The target was a MarR family winged helix-turn-helix transcriptional regulator from Microtetraspora, possibly one domain of it: MQGDGQRLAAGLIRLLHAMSAGLDLNPTDFQCYMLLRSAGAMTPGEIAQWLKLATGSVTGLIDRMEARGLVVRDRHPEDRRKVVVRLADPSGSMSAEDNPLGIRDAMTAMHARYSEVELEIIADWLNRLGDTLNEISAGMYRE

We began with this 72-residue minibinder: MSRRERRRRRRRLVRAFGRTASQVATVLLVLAFFVEEGDDDDDRESRILARILRELARVVTALYRVFPALLR

Predicted complex (target, then binder):
Amino acid sequence: MQGDGQRLAAGLIRLLHAMSAGLDLNPTDFQCYMLLRSAGAMTPGEIAQWLKLATGSVTGLIDRMEARGLVVRDRHPEDRRKVVVRLADPSGSMSAEDNPLGIRDAMTAMHARYSEVELEIIADWLNRLGDTLNEISAGMYRE
Amino acid sequence: MSRRERRRRRRRLVRAFGRTASQVATVLLVLAFFVEEGDDDDDRESRILARILRELARVVTALYRVFPALLR
Repeated sequence: MQGDGQRLAAGLIRLLHAMSAGLDLNPTDFQCYMLLRSAGAMTPGEIAQWLKLATGSVTGLIDRMEARGLVVRDRHPEDRRKVVVRLADPSGSMSAEDNPLGIRDAMTAMHARYSEVELEIIADWLNRLGDTLNEISAGMYRE
Repeated sequence: MSRRERRRRRRRLVRAFGRTASQVATVLLVLAFFVEEGDDDDDRESRILARILRELARVVTALYRVFPALLR
């Protein structure tokens, strides 16, 4: 049997490319855009760590996005010597034009195949799996 | 294959897995965000689905932490 996790990961990567193309962004720049939208302002180091990119790559990414007016550089609120990057317009709405793939409708259709109890069991199972992996990891690294 | 070549290959594999994991986690969080930012903010079923997507992103992140240990 082909791995369900592998198929899911491939589908998510294809979706990343489709969403980024819809906004005329390369996948990495789109990834950064959505990270900033969800997390707010971040330092370049935090961005590099989250995206698993070299620091030089993040600088180029920020320069590209700033040139398009998508992000701005600002001073860190707790240390004015540090720079943070934030969305230029963080209040953008999630309209139909901003959601070109009909993501909510597709997820609702998939969700309709399961009861709320079944979905809660799935959520619980994933939570327990994450805890188990963290315990295994702690045993390996002595975190 | 020399020792130096094995270290370079290991580093490439860890970086590639990390990038893939980051991309997968990002898309899962984006999907969770879109599901919750729909027109019906009181939809309990949408909140459960968003929770599932966030938990799956956390699992992906946890898998990334285990992966380098598997290569040593």

The site was mostly helical. The binder's first helix lay against target Leu12, Leu15, Leu16, Gln31 and Ile103, while its second ran from target His111 and Glu116 along a largely hydrophobic stripe to Met140. Every structure and outcome here was computed, not measured. Each step mutated the baseline, meaning the best design up to that point.

## Step 1

Given Thr26Val, Glu45Ser and Arg51Met, the binder was predicted to bind far worse. Valine lacks threonine's hydroxyl, and the hydrogen bond from position 26 to target Gln31 disappeared. Binder Arg19 also lost its hydrogen bonds, and Met51 only grazed target Ala123. Lost polar contacts may have contributed, but we could not separate the three mutations.

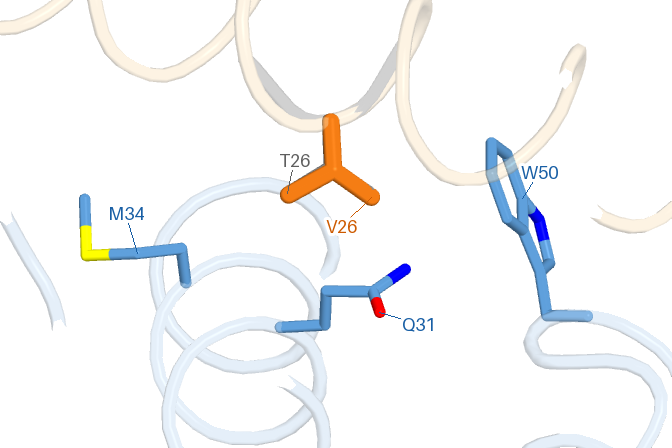
Thr26Val near target Gln31, Met34 and Trp50, with the old side chain gray, the new one orange and target residues blue. In every panel, a dashed line is a polar contact in that particular model; a bond that most other predictions lack is treated as absent in the text.

## Step 2

With Phe34Tyr and Glu45Arg, predicted affinity went up. Tyr34, on the first helix, kept target Ile103 and traded Met94 for Ala96 and Pro100. On the second helix, Glu45 had sat beside target Glu116, acid against acid. Arginine removed that likely repulsion and hydrogen-bonded to the backbone of target His111 and Tyr114. Either could explain the gain, and both entered the baseline.

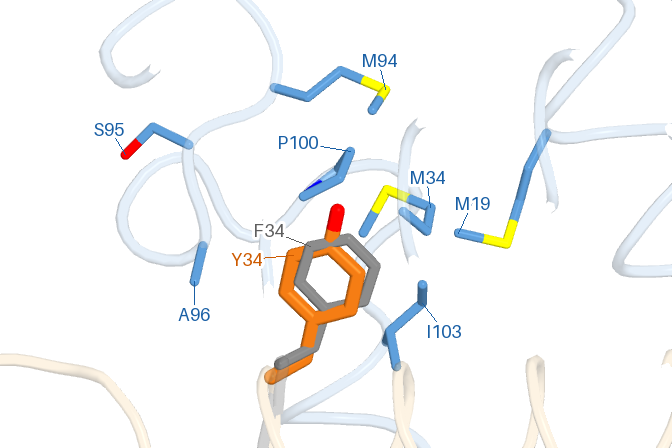
Phe34Tyr near target Met94, Ala96, Pro100 and Ile103.

## Step 3

Next came Gln23His, Tyr34Met and Glu55Asp, and modelled binding deteriorated. Without the ring, position 34 touched only target Ile103. The shorter Asp55 lost the hydrogen bond to target Asn127, suggesting that reach mattered. His23 gained one to target Gln31 but left Ile13, and binder Arg19's hydrogen bonds vanished.

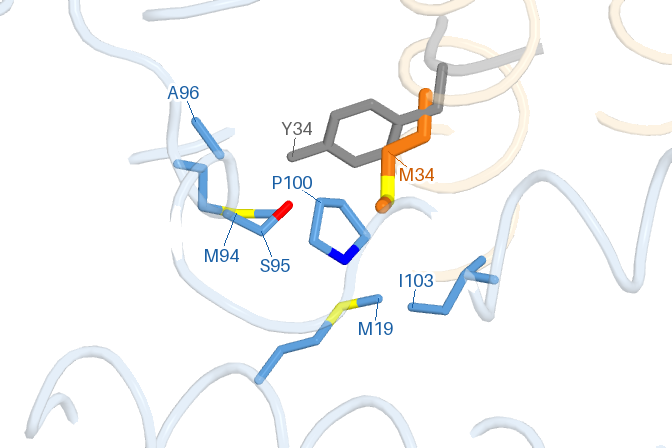
Tyr34Met near target Ala96, Pro100 and Ile103.

## Step 4

A binder carrying Ser22Tyr, Val66Tyr and Leu70Gln was expected to bind far worse. Ser22 had hydrogen-bonded to target Gln31 and the backbone of Trp50. Tyrosine, perhaps too bulky for that arrangement, merely rested against target Trp50 and Lys52. Tyr66 exchanged target Ser137 for Ile136, and Gln70 hardly reached the target.

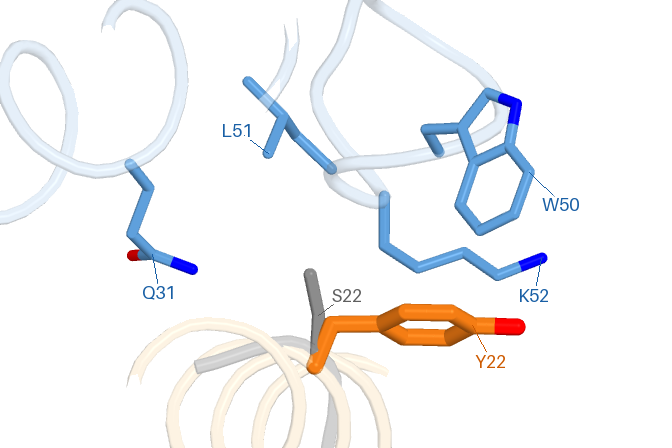
Ser22Tyr near target Gln31, Trp50, Leu51 and Lys52.

## Step 5

For Thr20Glu and Tyr64Gln, computed affinity stayed about level, so we kept the baseline. Glu20 leaned on target Ile13, while Gln64 largely withdrew from target Lys52. Notice that binder Arg19 lost its hydrogen bonds here too, so that loss alone need not mean a worse prediction.

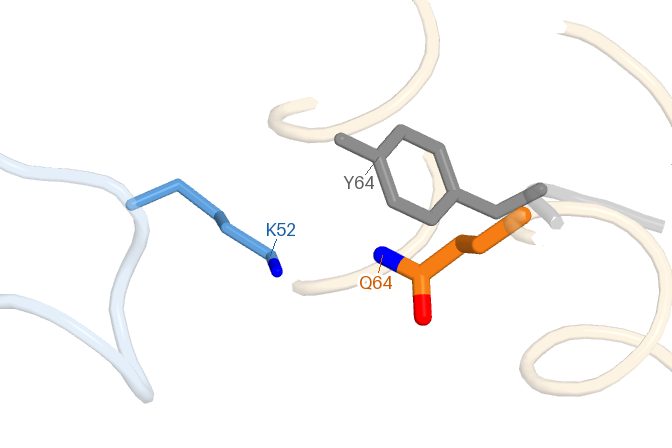
Tyr64Gln beside target Lys52.

## Step 6

After Leu31Met, Phe33Trp and Leu49Ile, predicted binding improved. Phe33 had only brushed target Arg37, whereas tryptophan's larger ring system spread across Met34, Arg37, Met94, Ser95 and Ala96. Flexible Met31 added target Leu12 and Met107 to Leu15 and Ile103, while Ile49 kept His111 but left Met107. Broader packing by the first helix was a plausible cause, and all three were carried forward.

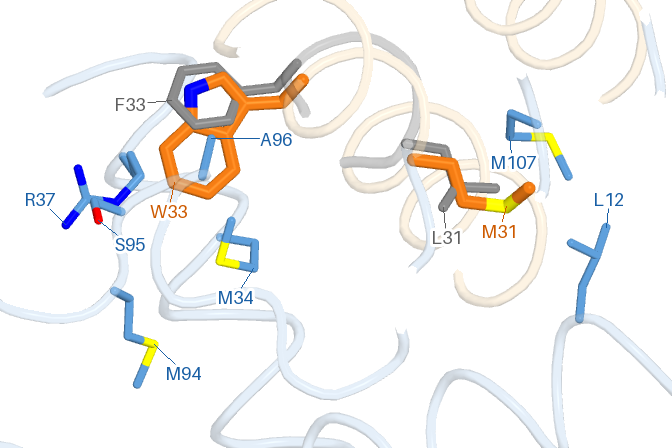
Leu31Met and Phe33Trp near target Leu12, Met34, Arg37, Met94 and Met107.

## Step 7

Given Met31Tyr, Glu55Gln and Arg65Ser, the binder was predicted to bind far worse. Of methionine's four hydrophobic partners on the target, Tyr31 retained only Met107, and binder Tyr34 came off target Ile103. A rigid ring may have fitted poorly there. Gln55 and Ser65 also lost hydrogen bonds, to target Asn127 and Asn134 respectively.

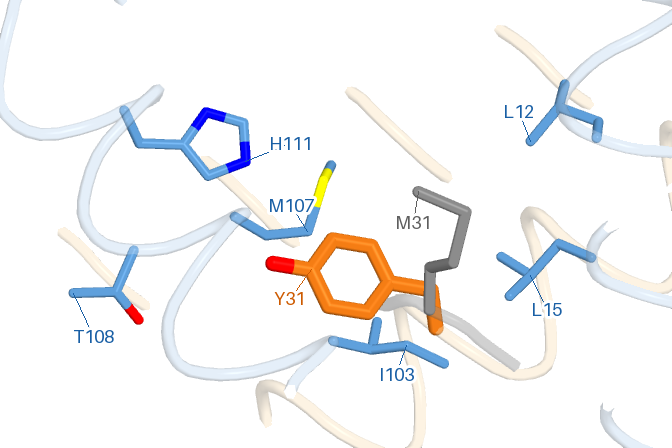
Met31Tyr near target Leu12, Leu15, Ile103 and Met107.

## Step 8

With Arg45Val and Val59Phe, modelled affinity fell sharply. Valine still touched target Glu116, but its side chain could not replace arginine's hydrogen bonds to the backbone of His111 and Tyr114. Phe59 shifted from target Leu126 toward Leu133, keeping Leu129. The missing bonds, the added bulk or both could have been responsible.

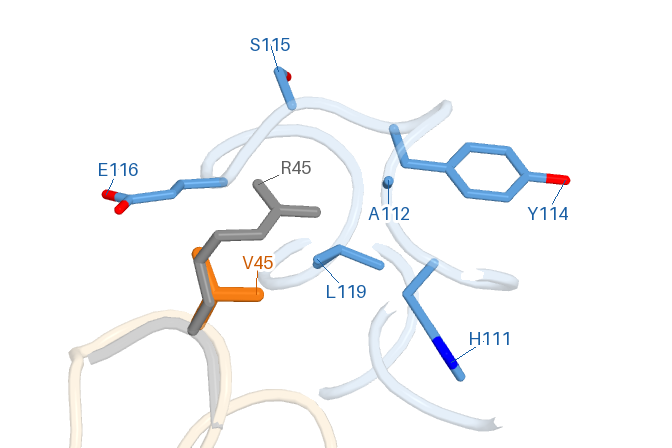
Arg45Val near target His111, Tyr114 and Glu116.

## Step 9

Then came Ser22Ala and Glu55Lys, and computed binding weakened. Alanine, small but without a hydroxyl, made none of serine's hydrogen bonds. Lys55 preserved the bond to target Asn127, although binder Arg58 lost its salt bridge to target Asp131. This hinted that small size alone was not enough at position 22.

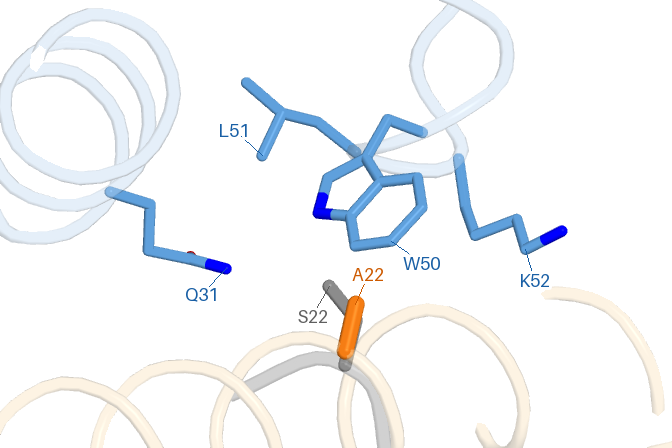
Ser22Ala near target Gln31, Trp50, Leu51 and Lys52.

## Step 10

A binder carrying Leu29Asp and Arg44Phe was expected to bind about as well as the baseline, which stayed in place. Leu29 had scarcely touched target Trp50, so it had little to lose. Phe44 gave up salt bridges to target Glu116 and Glu120 and simply lay against Glu116, suggesting that those bridges contributed little.

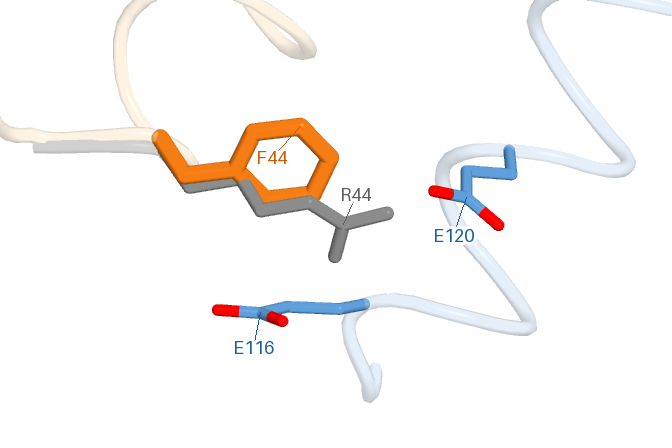
Arg44Phe beside target Glu116 and Glu120.

## Step 11

For Ser22Lys and Ala69Tyr, predicted affinity went down. The long lysine found no lasting partner where serine had bonded to target Gln31 and Trp50. Near the end of the second helix, Tyr69 moved from target Met140 to Tyr141, and binder Val66 left Met140 as well. Either region could have accounted for the decline.

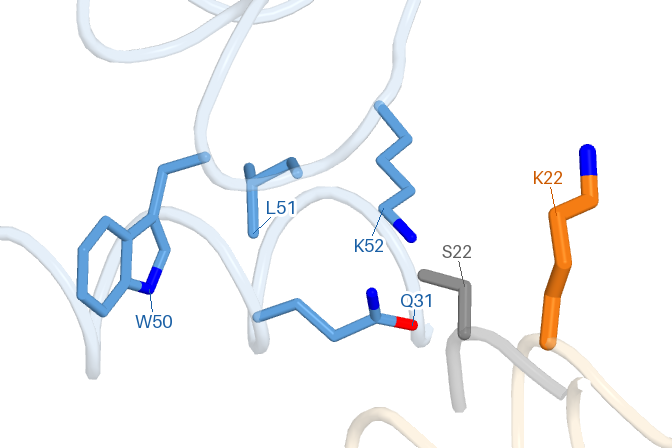
Ser22Lys near target Gln31, Trp50, Leu51 and Lys52.

## Step 12

After Asp43Ser and Tyr64Gln, modelled binding improved, and both joined the baseline. Position 43, in the loop between the helices, had no stable target contact before or after, and Gln64 again loosened the contact with target Lys52. The contacts did not explain this gain. Tyr64Gln had been part of a neutral pair in step 5, which pointed tentatively to the loop mutation.

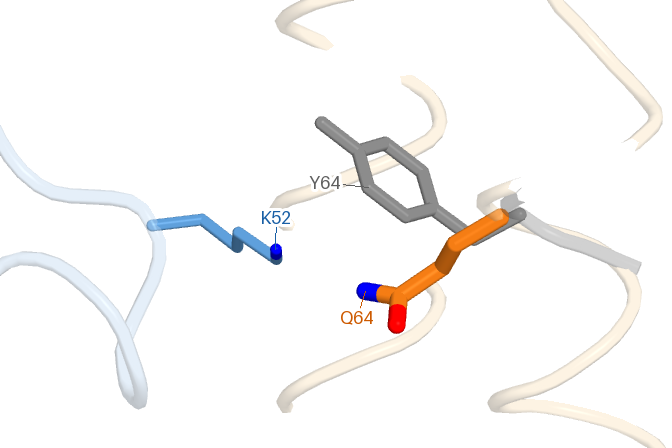
Tyr64Gln next to target Lys52.

## Step 13

Given Ser22Thr and Ile48Leu, the binder was predicted to bind worse. Leu48 kept isoleucine's partners, target Glu116, Leu119 and Glu120. Thr22 retained a hydroxyl yet lost the hydrogen bonds to target Gln31, and binder Arg19 lost its own. Threonine's extra methyl group may have disturbed this corner.

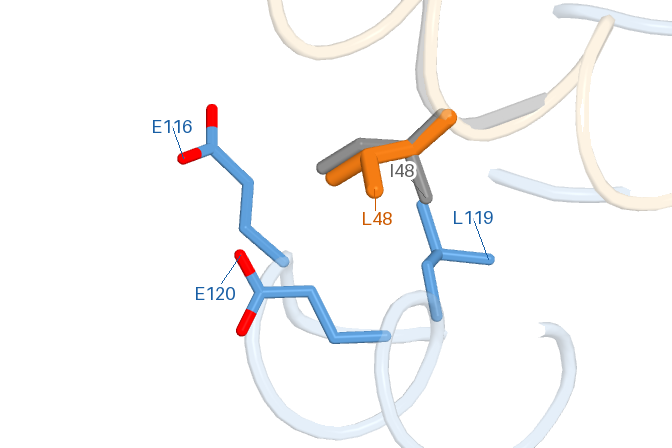
Ile48Leu near target Glu116, Leu119 and Glu120.

## Step 14

With Asp39Gly and Arg65Asp, computed affinity was essentially flat, and neither was kept. Loop position 39 only skimmed target Arg104 in either form. Position 65 hydrogen-bonded to target Tyr141 through its own backbone, which probably explains why a charge reversal was tolerated.

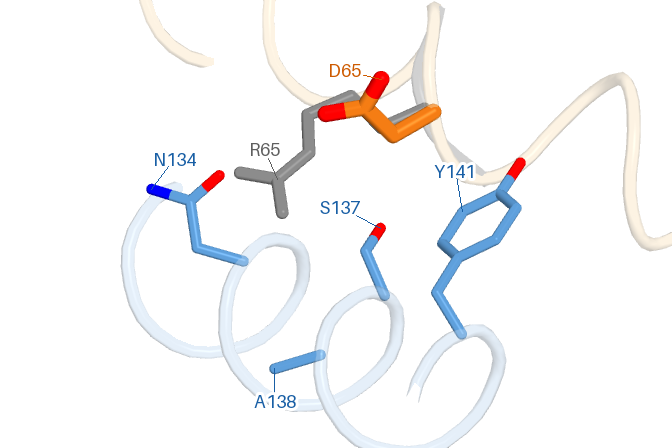
Arg65Asp near target Asn134, Ser137, Ala138 and Tyr141.

## Step 15

Next were Met31Leu and Asp39Gly, and predicted binding was about unchanged, so the baseline stood. Leucine held target Leu15 and Ile103 while releasing Met107, and Gly39 remained marginal. Since restoring leucine seemed to cost little, the gain in step 6 may have owed more to Trp33 or Ile49.

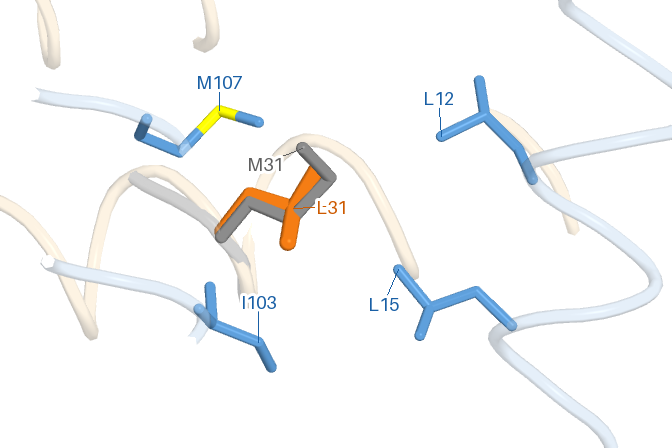
Met31Leu near target Leu12, Leu15, Ile103 and Met107.

## Step 16

A binder carrying Ser22Thr, Asp41Pro and Leu56His was expected to bind worse. This time Thr22 kept one of serine's two hydrogen bonds to target Gln31, but binder Arg19 again lost its bonds. The more polar His56 made only slight contact with target Leu126, where leucine had packed. Loop position 41 had no lasting contact either way.

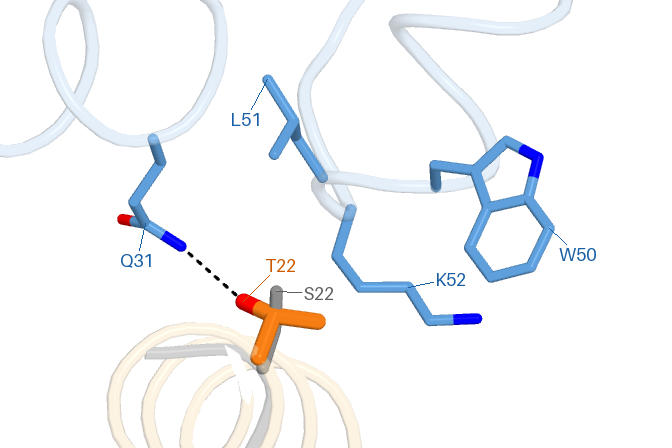
Ser22Thr near target Gln31, Trp50, Leu51 and Lys52.

## What the target wants

The best design came from step 12 and carried Leu31Met, Phe33Trp, Phe34Tyr, Asp43Ser, Glu45Arg, Leu49Ile and Tyr64Gln. It was predicted to bind far better than the start, with a confidently modelled interface.

Its sequence was: MSRRERRRRRRRLVRAFGRTASQVATVLLVMAWYVEEGDDDDSRRSRIIARILRELARVVTALQRVFPALLR

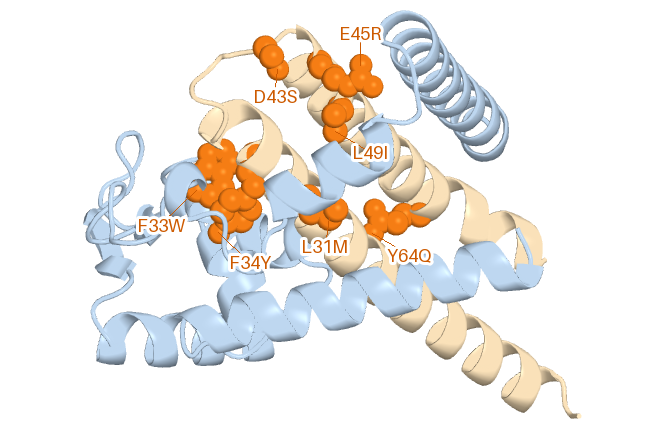
The final complex, with the target pale blue, the binder pale orange and side chains that differ from the start as orange spheres.

So what should we take away? Remembering that mutations always came in groups, the predictions favored small polar residues facing target Gln31: binder Ser22 and Thr26. Every design that replaced Ser22 fared worse.

Further along that helix, they favored methionine or leucine at binder position 31, against target Leu15 and Ile103, and large aromatics at 33 and 34, against target residues 94 to 103. Binder Val24, Val27 and Val30 supplied hydrophobic packing alongside.

On the second helix, they favored Arg45, bonding to the target backbone near acidic Glu116, and retained Glu55 facing target Asn127. Aliphatic side chains at binder positions 48, 52, 56 and 59 covered the stripe from target Leu119 to Leu129. Binder positions 29, 39, 44 and 65 appeared forgiving.

The predictions argued for caution with rings at binder positions 22, 31, 56 and 59, with an acid or a short side chain at 45, and with removing the hydroxyls that met target Gln31.